A site that mixes exposed aromatic rings with polar loops poses two chemical problems at once: a binder has to cover the rings while finding partners for the polar groups it takes away from water. The site studied here belonged to a DUF551 domain-containing protein from Pasteurellaceae, and the binder was a 118-residue nanobody.

Target sequence: MESPELVEHNGWIKCTDKLPTLRPTGSSTWVLLWGLEEETDNEETMFQGFMFKGGIFYSESGKCHQVTHWQPLPSPPVTK

Starting nanobody: QVQLQESGGGLVQAGGSLRLSCAASGTSASRLSFGWYRQAPGKERELVAGILILGNTFYADSVKSRFTISRDNAKNTVYLQMNSLKPEDTAVYYCAASYRRFLQEDYWGQGTQVTVSS

All structures were predicted, and effects on binding were computed from them rather than measured. Numbering is sequential along each chain and follows no antibody scheme. Each step edited the running best, initially the starting nanobody.

## Step 1: L52K

Binder L52, in CDR2, lay against target E60. Predicted binding after L52K was weaker. No reliable pose emerged, so nothing showed that the lysine could pair with the nearby glutamate.

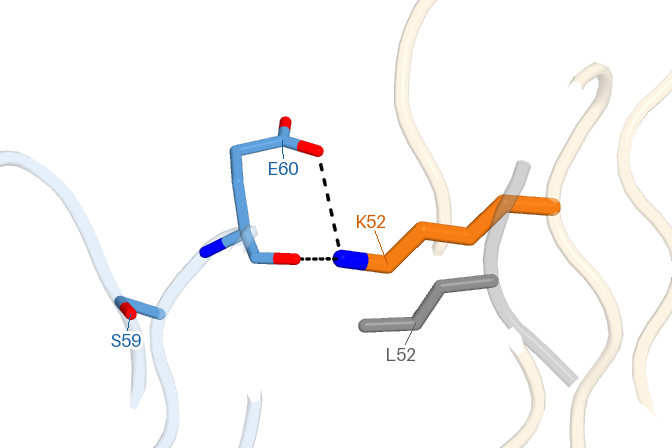
L52K, with the old side chain gray, the new one orange, and target S59 and E60 blue. The close-ups each come from a single predicted structure, whose polar contacts are dashed; a bond that most other predictions lack is treated as absent in the text.

## Step 2: F58Q

Binder F58, also in CDR2, rested on target F50, F52 and Y58. According to the structural model, F58Q decreased binding. The variant could not be placed with confidence; a polar amide probably made a poor cover for this aromatic patch.

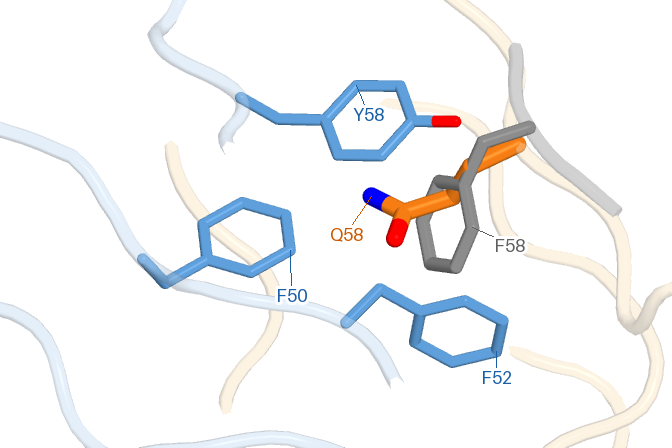
F58Q laid onto the earlier pose, beside target F50, F52 and Y58.

## Step 3: L52F

L52F put a ring in place of the CDR2 leucine that touched target E60. Against the running best, it was predicted to be far better, and it was kept. The phenylalanine reached target W30 as well as E60, although binder N56 lost its contact with target G62. The larger, flat side chain probably covered surface that leucine could not reach.

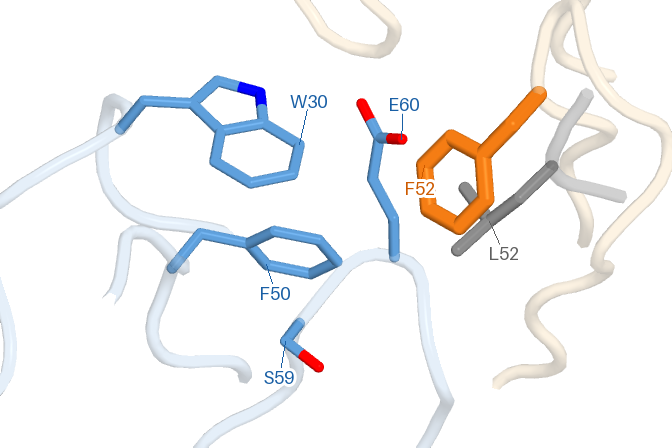
L52F among target W30, F50, S59 and E60.

## Step 4: N56R/F58S/Y59I/R101S

In CDR2, N56 lay against target E60 and hydrogen-bonded to its backbone, F58 covered the aromatic patch, and Y59 grazed target Y58. In CDR3, R101 lay on target W30 and hydrogen-bonded to target Q48. N56R/F58S/Y59I/R101S made predicted binding far weaker. The pose was uncertain, and although F58S and R101S both removed substantial contact surface, no single edit could be blamed.

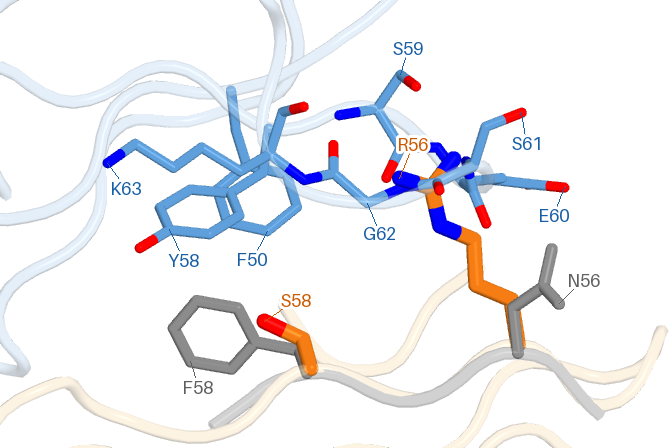
N56R and F58S laid onto the earlier pose, near target F50, Y58, E60 and G62.

## Step 5: F52Y/F58P/Y59L/L103F

Binder F52 touched target W30 and E60, while binder F58 and Y59 lay on and beside the aromatic patch. In CDR3, L103 met target S27, W30 and F50, and its backbone hydrogen-bonded to target R23. Computed binding after F52Y/F58P/Y59L/L103F was far weaker. No dependable pose was found. Proline may have distorted the backbone, but its effect was not isolated.

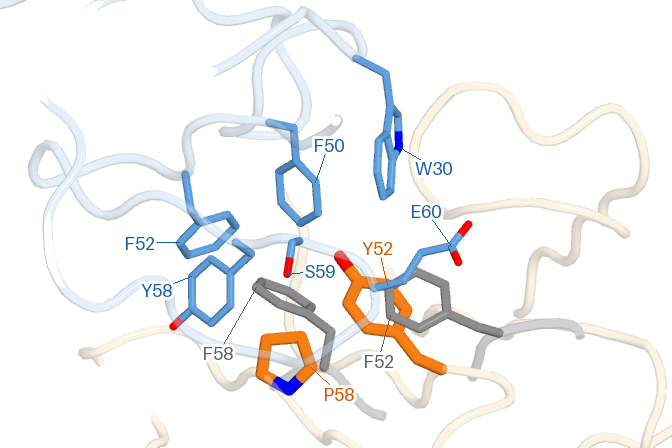
F52Y and F58P with target W30, F50, F52, Y58 and E60.

## Step 6: N56A/F58L/F102L/Q104E

Binder N56 bonded to the backbone of target E60, and binder F58 covered the aromatic patch. In CDR3, F102 touched target F50 and used its backbone to bond with target W30, while Q104 had no lasting contact. According to the model, N56A/F58L/F102L/Q104E increased binding, and all four edits were carried forward.

Binder A56 now touched target S61, and binder L58 still covered the patch. Binder L102 retained only the backbone bond, and binder E104 lay against target W30. Elsewhere, binder F52 gained contact with target F50, Y58 and S59, while binder L103 lost its bond to target R23. Smaller side chains may have let that CDR2 ring settle closer, but the credit belonged to the set.

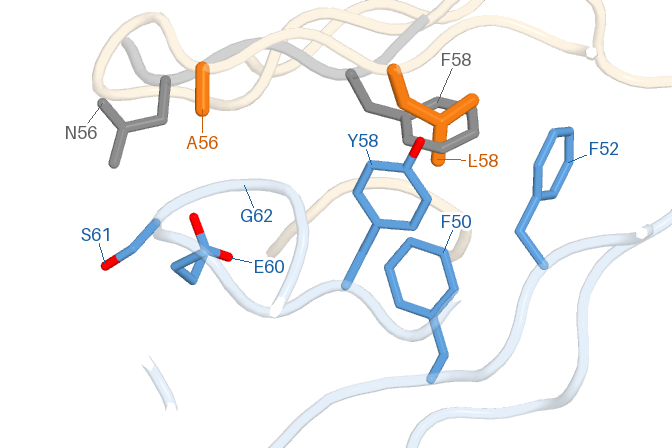
F58L and N56A near target F50, F52, Y58, E60 and S61.

## Step 7: R101V

Binder R101 lay on target W30 and hydrogen-bonded to target Q48. Compared with the running best, R101V was predicted to be far worse. Valine still touched the tryptophan, and binder L103 regained its bond to target R23, but the bond to target Q48 was gone. Arginine's reach and polar tip probably supplied what a short hydrocarbon could not.

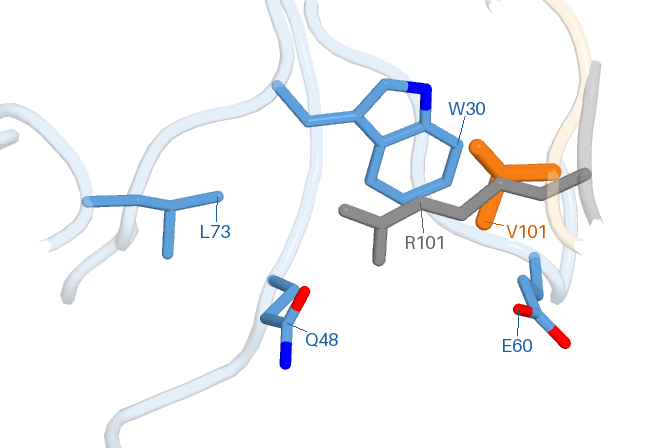
R101V with target W30, Q48, E60 and L73.

## Step 8: L58R/R100M/R101K/L103F

Binder L58 covered the aromatic patch. In CDR3, R100 brushed target E60, R101 engaged target W30 and Q48, and L103 touched target S27, W30 and F50. L58R/R100M/R101K/L103F made modelled binding far weaker. Placing a charge on the patch was one plausible cause, but simultaneous edits and an unreliable pose left the matter open.

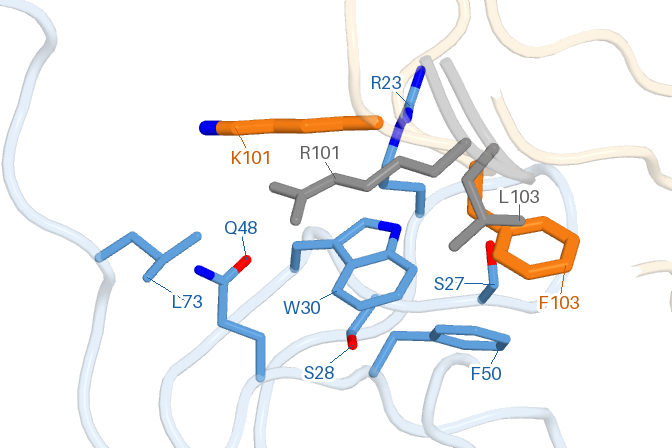
L103F and R101K near target R23, S27, W30, Q48 and F50.

## Step 9: L103G

L103G removed the CDR3 side chain that touched target S27, W30 and F50. Predicted binding after this edit was stronger, and the variant became the running best. The glycine backbone bonded to target R23, and binder E104 gained a hydrogen bond to the backbone of target W30, although binder A56 eased away from target S61. Less bulk and more flexibility probably let the loop form polar contacts worth more than the lost packing.

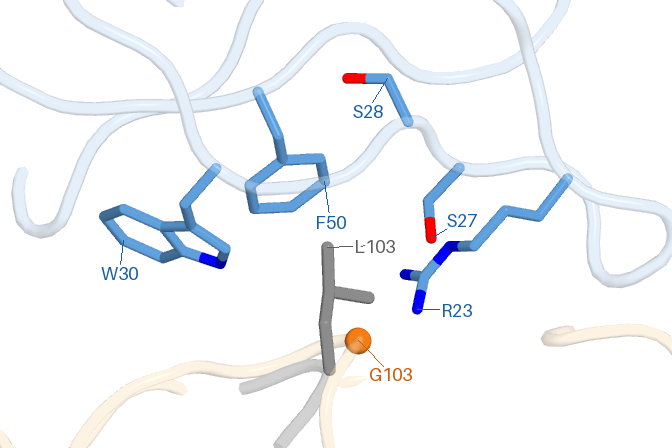
L103G with target R23, S27, W30 and F50.

## Step 10: A29V

Binder A29, in CDR1, made no persistent contact with the target. According to the model, A29V left binding essentially unaffected, and it was not kept. Valine made no stable contact either, which probably explained the indifference.

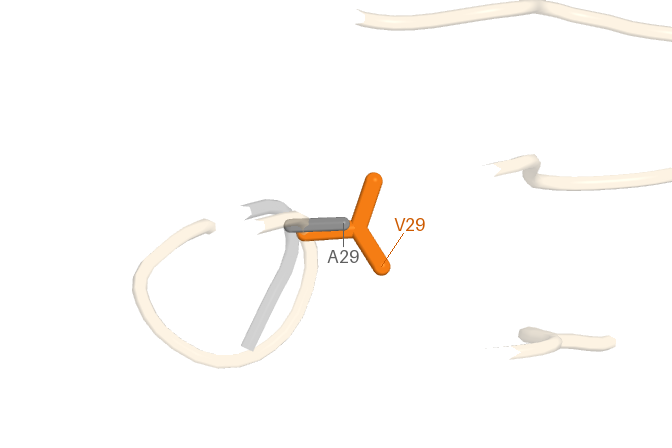
A29V, with no target residue close enough to draw.

## Step 11: D106P

Binder D106, in CDR3, had no regular partner on the target. D106P was predicted to be roughly equivalent to the running best, which stood. Proline found no partner either. Binder A56 regained target S61 while binder E104 lost its contacts with target W30, changes that may have offset each other.

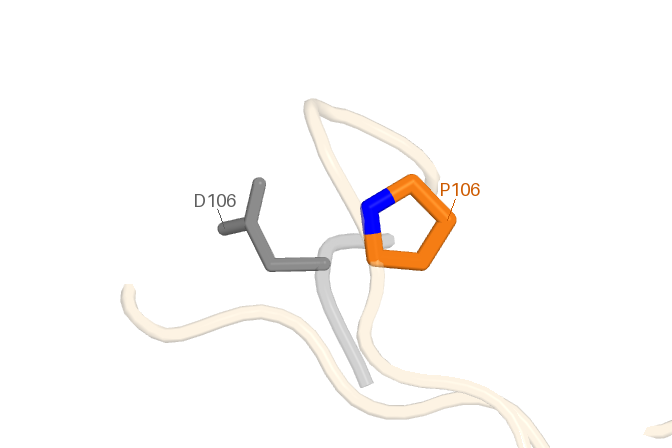
D106P, with no target residue within drawing range.

## Step 12: Y99E

Binder Y99, in CDR3, did not consistently touch the target. Y99E made little difference to computed binding and was set aside. The glutamate also stayed out of the interface, so its charge presumably mattered little.

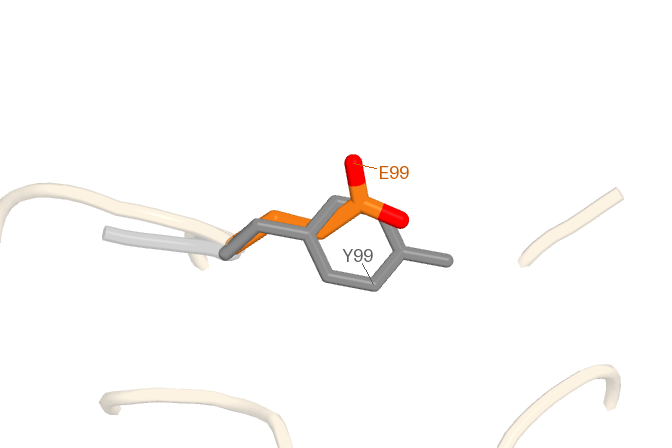
Y99E, too far from the target for any of its residues to appear.

## Step 13: R100S

Binder R100 only skimmed target W30 and E60. Predicted binding after R100S was about the same, and arginine stayed. Serine made the same glancing contacts, suggesting that the positive charge contributed little despite the nearby glutamate.

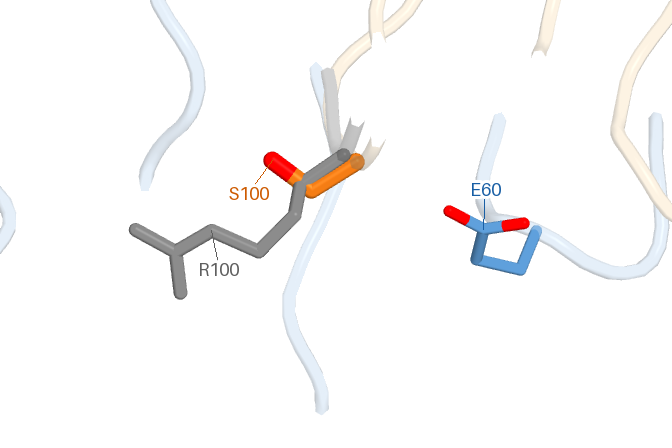
R100S beside target E60.

## Step 14: E104R

Binder E104 lay against target W30 and hydrogen-bonded to its backbone. In the structural model, E104R decreased binding. Arginine lost both contacts and merely brushed target R23. Unlike glutamate, its side chain could not accept a hydrogen bond from a backbone NH, and repulsion between the arginines may have added to the cost.

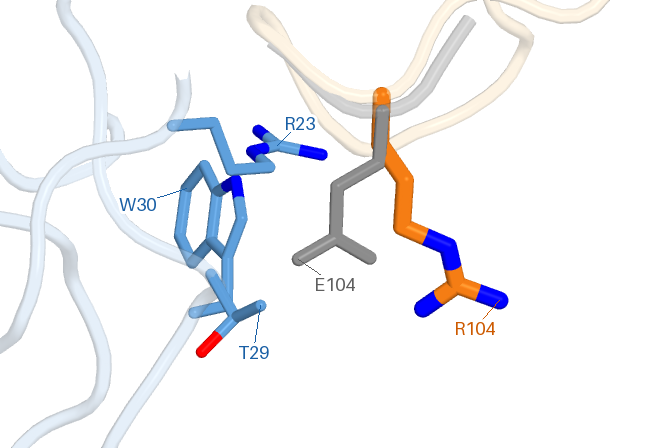
E104R near target R23, T29 and W30.

## Step 15: F52V

Binder F52 by now touched target W30, F50, Y58, S59 and E60. Against the running best, F52V was computed to be far worse. Valine reached only target E60, and a new contact between binder L102 and target F50 did not compensate. As the comparison with leucine had suggested, this position seemed to need a broad nonpolar ring.

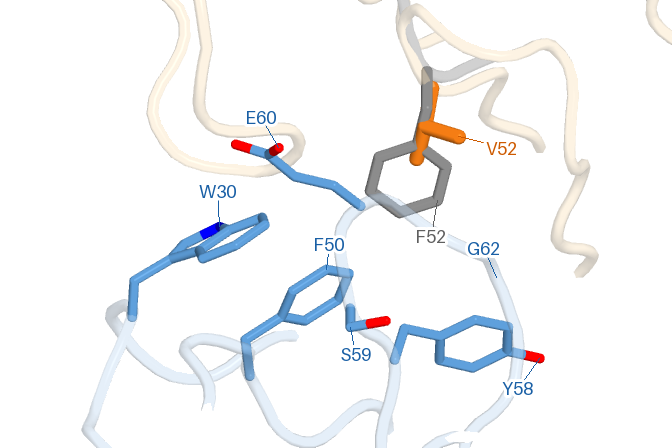
F52V among target W30, F50, Y58, S59 and E60.

## Step 16: A56L

Binder A56, in CDR2, made only faint contact with target E60, S61 and G62. A56L made predicted binding weaker. Leucine rested against target S61 and G62, so the contacts alone did not explain the loss, though crowding of this loop was possible.

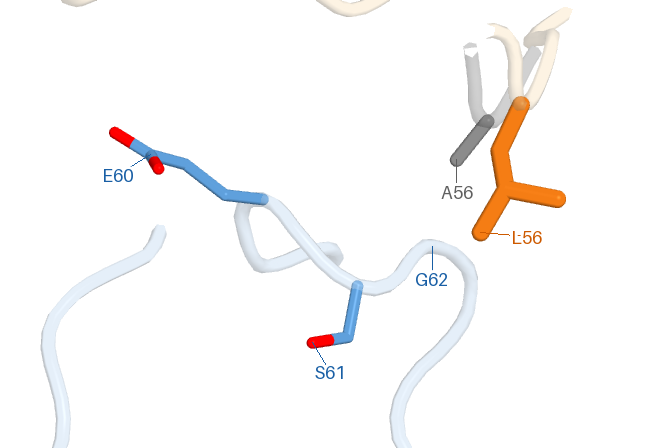
A56L beside target E60, S61 and G62.

## Step 17: E105D

Binder E105, in CDR3, had no sustained target contact. Modelled binding after E105D was about the same, and the edit was not retained. The shorter acid likewise found no partner, and renewed contact between binder A56 and target S61 brought no evident benefit.

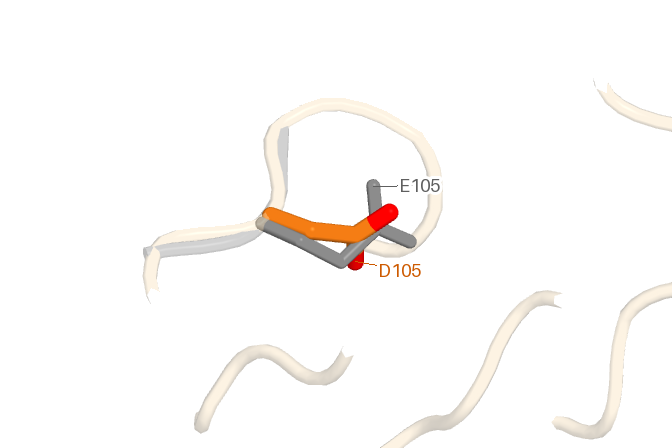
E105D, with no target residue near enough to show.

## Step 18: E104G

E104G removed the CDR3 side chain that lay on target W30 and bonded to its backbone. According to the model, this decreased binding. Glycine only grazed target R23. Since glycine and arginine both fell short, loss of the glutamate's own contacts was the simplest shared explanation.

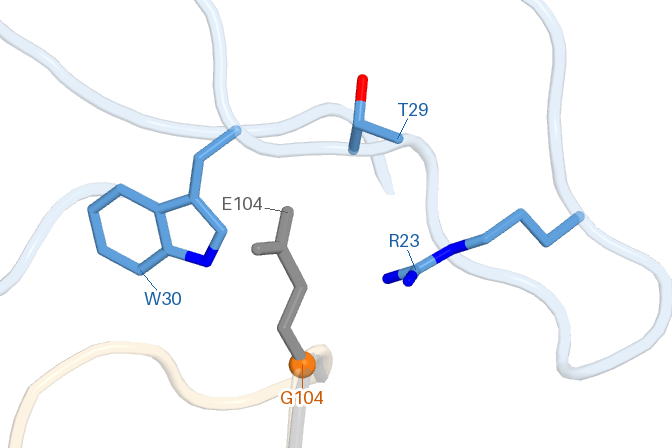
E104G near target R23, T29 and W30.

## What the target wanted

The best design overall was that of step 9, carrying L52F/N56A/F58L/F102L/L103G/Q104E. It was predicted to bind far better than the starting nanobody, with a confidently modelled interface.

Final nanobody: QVQLQESGGGLVQAGGSLRLSCAASGTSASRLSFGWYRQAPGKERELVAGIFILGATLYADSVKSRFTISRDNAKNTVYLQMNSLKPEDTAVYYCAASYRRLGEEDYWGQGTQVTVSS

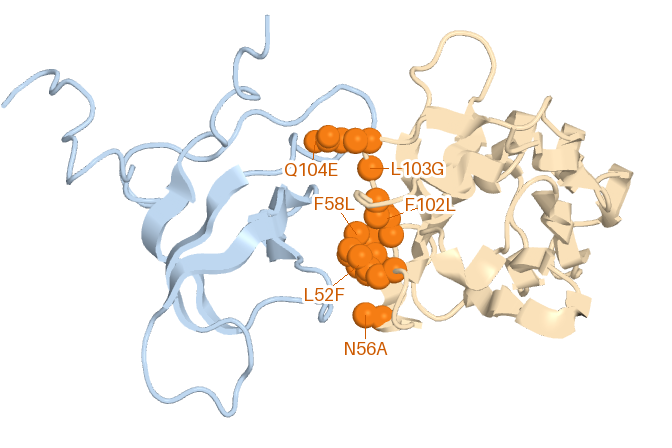
The final complex, with the target pale blue, the binder pale orange, and side chains that differ from the start as orange spheres.

In CDR2, the predictions favored phenylalanine at binder position 52, spanning target W30, F50, Y58, S59 and E60, and a hydrophobic residue such as leucine at binder position 58, over target F50, F52 and Y58. Alanine was preferred to leucine at binder position 56.

In CDR3, they favored arginine at 101 to engage target W30 and Q48, glycine at 103 with its backbone bonded to target R23, and glutamate at 104 to meet the backbone of target W30. Binder position 102 bonded to that tryptophan through its own backbone, whether leucine or phenylalanine.

The unedited framework completed the modelled interface. Binder Y37 touched target T25, binder E44 touched target P24, and binder E46 formed a salt bridge with target K53. Binder L47 and A60 lay against target F52, the leucine also making a backbone bond with target T25.

The predictions argued against small or charged side chains at binder position 52, polar ones at 58, added bulk at 56, and giving up the hydrogen bonds of binder R101 or E104. The single edits at binder positions 29, 99, 100, 105 and 106 offered little either way.